Replacements in an antibody Fv against a DUF5655 domain-containing protein

Target, a DUF5655 domain-containing protein from Xanthomonadaceae: MPPVWICPDCGRTFNRANVRHSCGTGDRAAMLANKPANLVALYEELERTAKAYGDIEIVAKDRYALFRTTRIFADVVFMKDVLRLALQLDRVVEHPLFFKTVQDPRGRVQQVAKLHDLAELRAIEPYLRQAHRYATT

Starting Fv, with heavy and light chains each numbered sequentially: VH: QVQLVQSGAEVKKPGASVKVSCKAFGYTFTHNDIHWVRQAPGQGLEWVGWINPDDGETRYAQKFQGRVTMTRDTSISTAYMELSRLRSDDTAVYYCARVGDWPPDPVDSWGQGTMVTVSS VL: DIQMTQSPSSVSASVGDRVTIACQASQYIDDDLNWYQQRPGKAPQLLIYAASTLFSGVPSRFSGSGSGTDFTLTINSLQPEDFATYYCQQDDKNPHTFGGGTKLEIK

All structures and outcomes came from computing and comparing predicted interfaces, and none was measured.

1. Predicted affinity for the target after heavy D33I was reduced. In the starting design, the initial parent sequence, this CDR-H1 aspartate lay against target R63 and formed a salt bridge with it. The variant could not be placed reliably on the target, but isoleucine has no charge to offer an arginine, which probably explained the loss. The aspartate was kept.

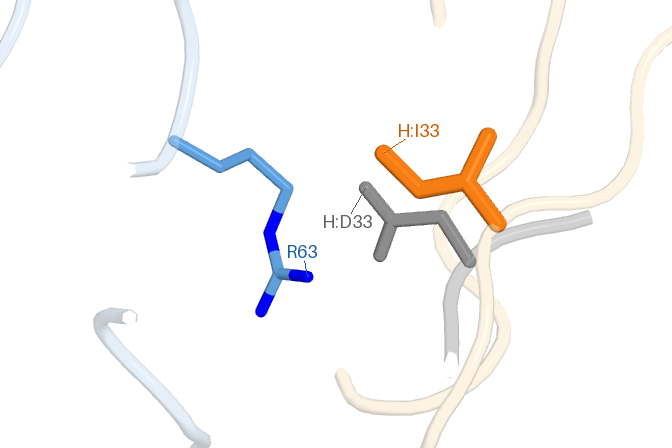
Heavy D33I beside target R63, with the old side chain in gray, the new one in orange and the target in blue. Here and below, any dashes link polar atoms that lie close in one sampled model; only those that persist from model to model count as bonds in the text.

2. The binder was changed by heavy W102Y, and modelled binding was impaired. The CDR-H3 tryptophan had rested on target V102, D104, R108, V109 and Q110, all strand residues. The tyrosine's position was uncertain. It is also aromatic, but its single ring may have been too small for so broad a surface. The parent sequence stood.

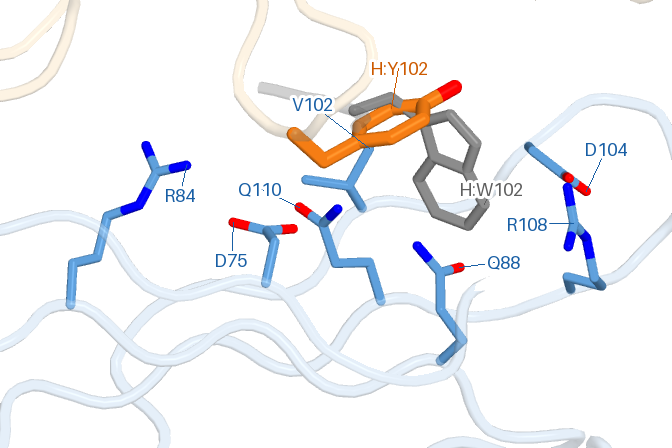
Heavy W102Y laid onto the parent's pose, near target V102, D104, R108 and Q110.

3. Computed binding by the heavy R59K + heavy D101N variant trailed that of the parent sequence. Heavy R59 in CDR-H2 had formed a salt bridge with target D62 and a hydrogen bond to the backbone of target A30. Heavy D101 in CDR-H3 had paired with target K100. Lysine preserves a charge whereas asparagine removes one, but with both changed and no dependable structure, neither could be singled out. Both were set aside.

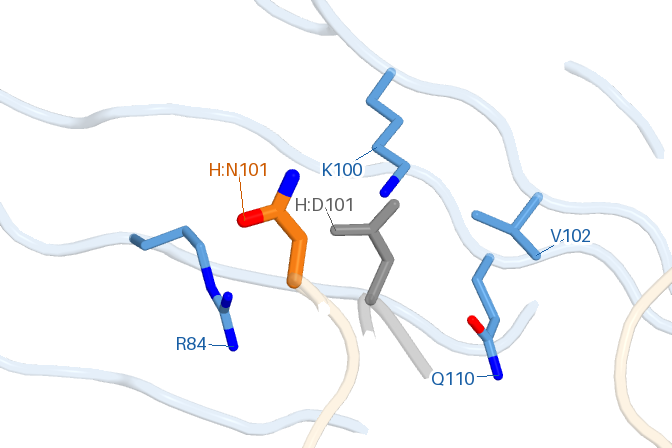
Heavy D101N with target R84, K100, V102 and Q110.

4. The heavy D54Y variant was expected to bind more weakly than the parent sequence. This CDR-H2 aspartate had sat against the target loop at M79 and K80, hydrogen bonding to the K80 backbone. No clear binding arrangement emerged with tyrosine, whose bulky ring perhaps could not reproduce that short polar contact. It was not carried forward.

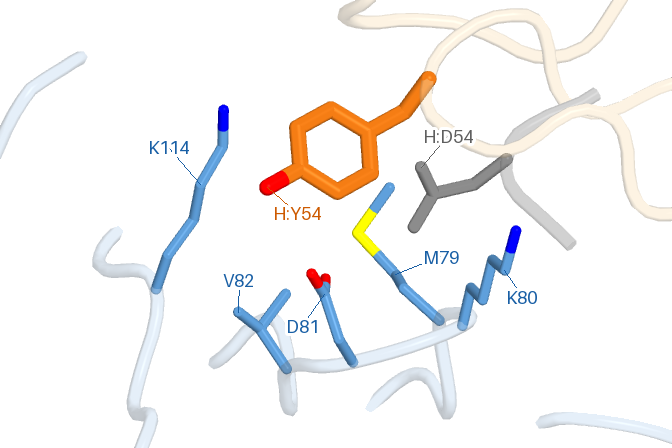
Heavy D54Y near target M79, K80 and K114.

5. After heavy D101Y, predicted affinity fell. Besides its salt bridge to target K100, the aspartate had used its backbone to hydrogen bond with target Q110. The variant's contacts could not be established, although a large neutral ring would presumably give up the attraction to the lysine. The parent sequence was retained.

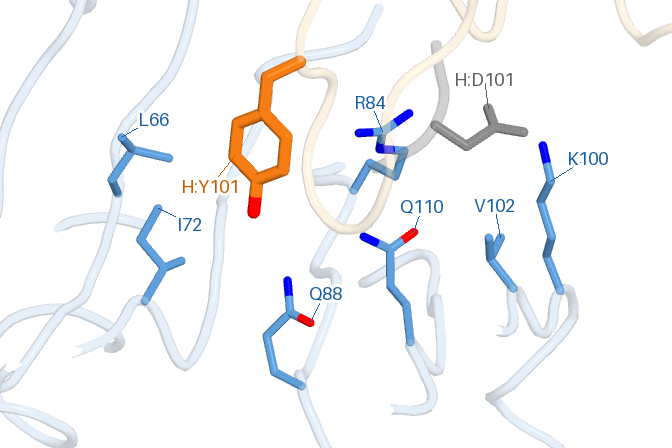
Heavy D101Y superimposed on the parent's pose, with target R84, K100, V102 and Q110.

6. The replacement heavy T30V had essentially no net effect on modelled binding. Threonine at this CDR-H1 position only grazed target M79, and the similarly sized valine did the same, suggesting that the hydroxyl mattered little. Heavy W102 picked up a contact with target Q103 without evident benefit, and threonine stayed.

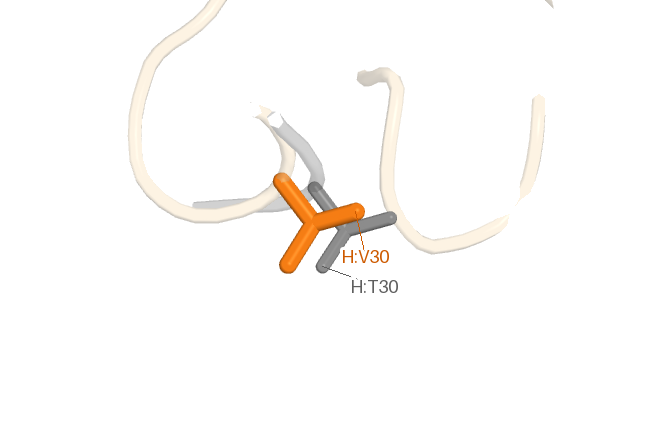
Heavy T30V, with no target residue near enough to be drawn.

7. Predicted binding by the heavy N32W + heavy W102E variant fell far behind that of the parent sequence. Heavy N32 in CDR-H1 had made no consistent target contact, while heavy W102 had covered the strand surface around target V102 and Q110. Glutamate would remove that broad ring and might bring a negative charge near target D104; added bulk at heavy position 32 might also disturb its loop. The complex was too uncertain to separate these possibilities, and neither replacement was kept.

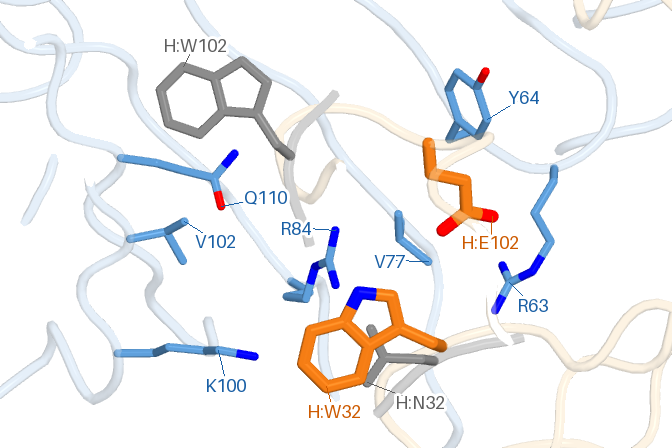
Heavy N32W + heavy W102E laid onto the parent's pose, with target R63, Y64, K100, V102 and Q110.

8. The light N94Y variant was expected to bind far more strongly than the parent sequence. The CDR-L3 asparagine had hydrogen bonded to target D62. Tyrosine bonded to that loop residue through its backbone and also lay against it, so the ring plausibly supplied packing that asparagine lacked. The heavy chain's contacts shifted too: heavy D54 gained a salt bridge to target K114, heavy H31 reached target K100, and heavy D55 met target M79. In exchange, heavy D33 and N52 lost their packing against target R63, and heavy D54 lost its bond to the target K80 backbone. This variant became the parent sequence.

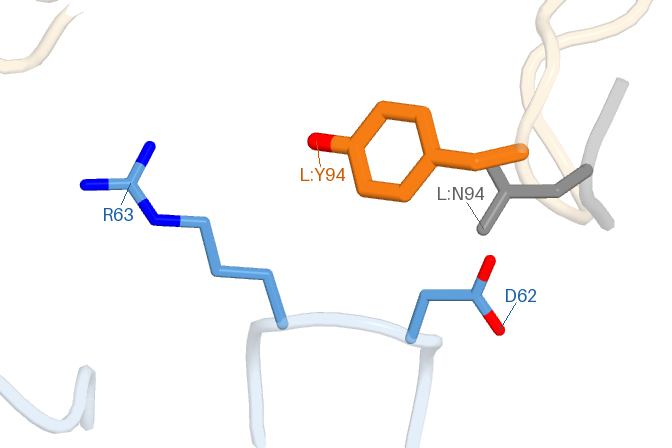
Light N94Y beside target D62 and R63.

9. Computed affinity after heavy N32G + light Y94V was greatly reduced. Heavy N32 had only brushed target K100, whereas light Y94 had been seated against target D62. The variant had no trustworthy placement. Loss of the ring, extra loop flexibility from glycine, or both could have been responsible, and the pair was discarded.

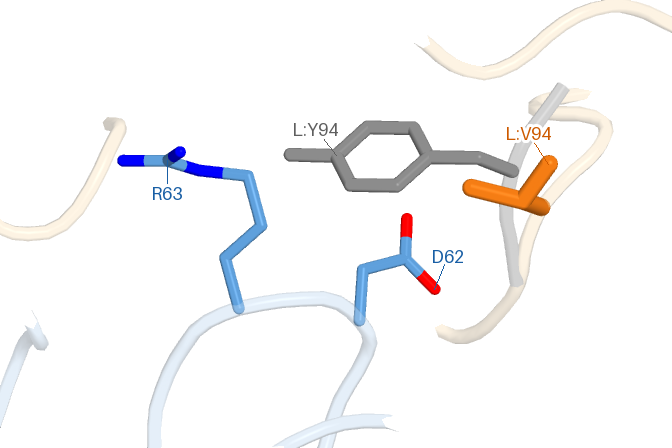
Light Y94V beside target D62 and R63.

10. The binder was changed by heavy D105I, and predicted binding stayed about the same. In the current parent sequence, this CDR-H3 aspartate touched and hydrogen bonded to target Y64, but also sat near the like charge of target D75. Isoleucine made no lasting target contact, and heavy P103 lost its packing against target I72. Relief of repulsion may have offset the lost contacts. The aspartate remained.

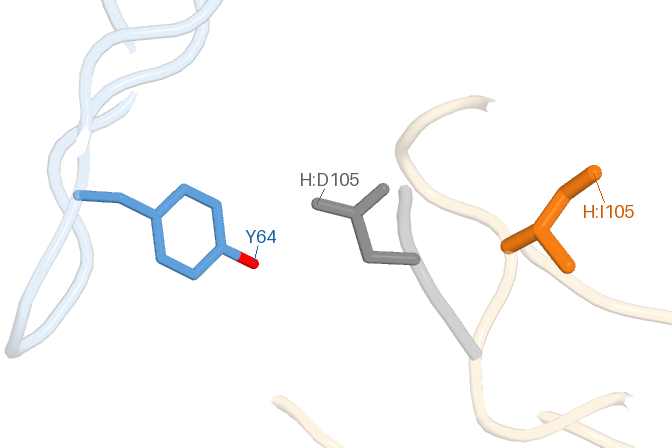
Heavy D105I with target Y64.

11. Modelled binding by the light Y94T variant trailed the parent sequence by a wide margin. Threonine still touched target D62, but the backbone hydrogen bond disappeared. The heavy-chain changes that had accompanied tyrosine were all reversed, including the salt bridge from heavy D54 to target K114. This suggested that the large ring influenced how the whole Fv sat, in a way that neither threonine nor asparagine could. Tyrosine was kept.

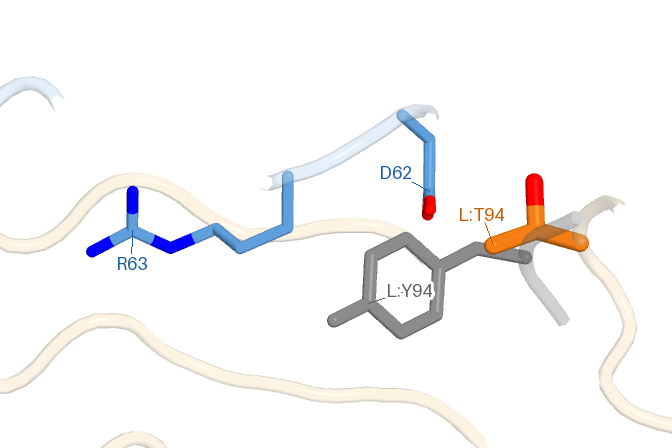
Light Y94T beside target D62 and R63.

12. The heavy H31G + heavy W102Y variant was expected to bind much more weakly than the parent sequence. Heavy H31 in CDR-H1 had leaned on target F99 and K100, and heavy W102 now reached target Q88 and Q103 as well as its original partners. Both replacements removed packing surface, a likely cost, although the new contacts could not be determined. Heavy W102Y alone had already been unfavorable, but the glycine's share was unknown. Neither was adopted.

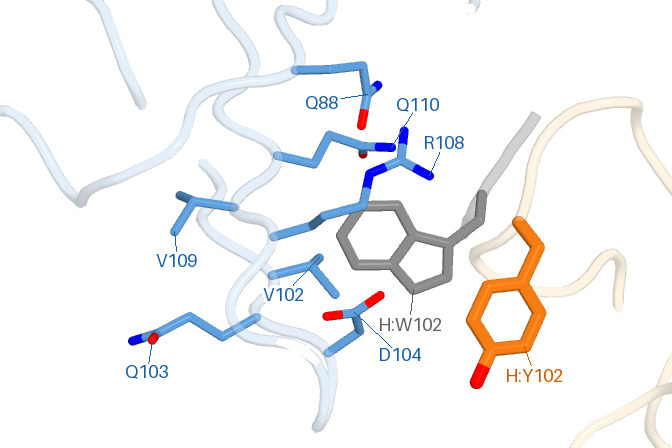
Heavy W102Y superimposed on the parent's pose, among target Q88, V102, Q103, R108 and Q110.

13. With heavy D101Y, now made alongside light Y94, predicted affinity dropped sharply. The aspartate had held its salt bridge to target K100 and backbone bond to target Q110 while resting on target V102. Tyrosine again left the complex poorly defined. The gain in the light chain apparently had not made this aspartate dispensable, and the parent sequence stood.

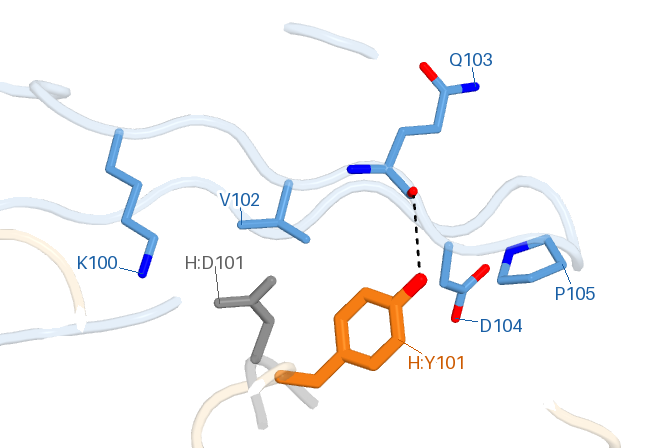
Heavy D101Y near target K100, V102, Q103 and D104.

14. The binder was changed by heavy R59K + light D32S, and computed binding was enhanced. By this stage heavy R59 only skimmed target D62, and lysine made no regular target contact. In CDR-L1, light D32 had formed a salt bridge with target K61, which serine exchanged for a hydrogen bond. Heavy W102 also lost its contact with target Q88. These contacts did not explain the gain, and neither replacement was tested alone. Both entered the parent sequence.

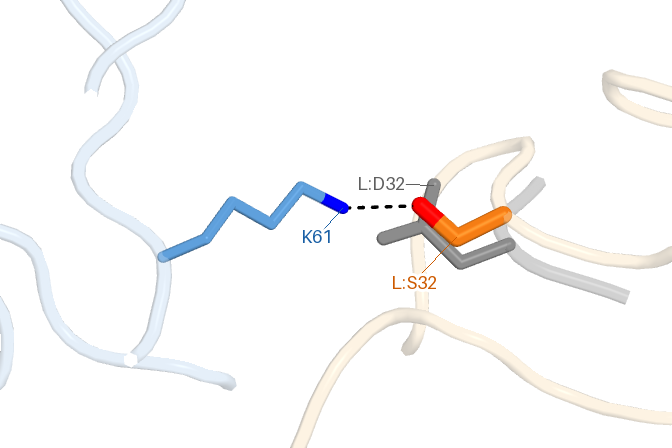
Light D32S beside target K61.

15. Predicted binding by the heavy D101L variant lagged far behind that of the parent sequence. Leucine lost the salt bridge to target K100 and the packing against target V102, and kept only a glancing contact with target Q110. Heavy W102 also left target V102, and heavy D55 lost contacts with target M79 and K80. New packing of heavy W102 on target Q88 and heavy D105 on target Y64 did not compensate. Leucine is branched much like aspartate, so the missing charge was the likely cause. Aspartate was retained.

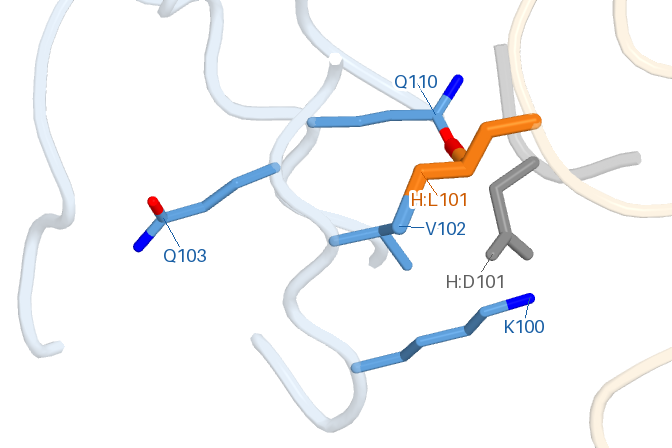
Heavy D101L with target K100, V102, Q103 and Q110.

16. The heavy P103R variant was expected to bind far more strongly than the parent sequence. The CDR-H3 proline had rested against target I72 and Q88, while arginine made only slight contact with target I72, D75 and Q110. The new contacts came from its neighbors: heavy W102 gained a backbone hydrogen bond to target Q110, and heavy P104 settled onto target Y64 and D75. Heavy D105 no longer sat near the like charge of target D75, although light D92 lost its salt bridge to target K61. Removing proline's backbone constraint may have let the loop fit better, and a positive charge may have suited the vicinity of target D75. The replacement was kept.

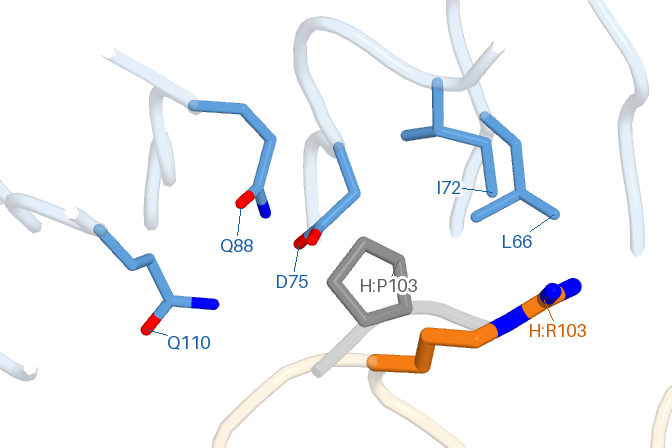
Heavy P103R among target L66, I72, D75, Q88 and Q110.

The best design overall carried heavy R59K + heavy P103R + light D32S + light N94Y. Its interface was modelled with confidence, and it was predicted to bind far better than the starting design.

Final sequence: VH: QVQLVQSGAEVKKPGASVKVSCKAFGYTFTHNDIHWVRQAPGQGLEWVGWINPDDGETKYAQKFQGRVTMTRDTSISTAYMELSRLRSDDTAVYYCARVGDWRPDPVDSWGQGTMVTVSS VL: DIQMTQSPSSVSASVGDRVTIACQASQYIDDSLNWYQQRPGKAPQLLIYAASTLFSGVPSRFSGSGSGTDFTLTINSLQPEDFATYYCQQDDKYPHTFGGGTKLEIK

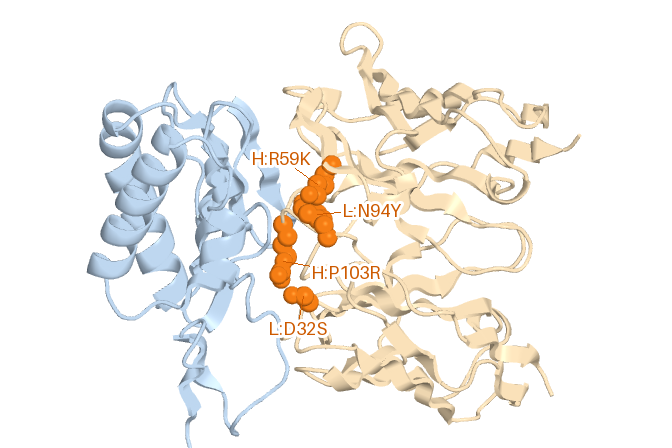
The whole final complex, with the target in pale blue, the binder in pale orange and the side chains that differ from the start as orange spheres.

Against the target's strands, the predictions favored a CDR-H3 with aspartate at heavy 101 to pair with target K100, and tryptophan at heavy 102 to cover target V102 to D104 and R108 to Q110. Arginine was preferred to proline at heavy 103, apparently for its effect on neighboring residues. At the target loop from K61 to R63, they favored tyrosine at light 94 against target D62 and R63, and aspartate at heavy 33 opposite target R63. Aspartate at heavy 54 suited the site by target M79 and K114. Serine at light 32 and lysine at heavy 59 were supported only as a pair.

Heavy 30 and 105 each tolerated a hydrophobic replacement without predicted gain. The changes to avoid, according to the predictions, were hydrophobic or aromatic side chains in place of the aspartates at heavy 33, 54 and 101, and smaller side chains in place of the rings at heavy 102 and light 94.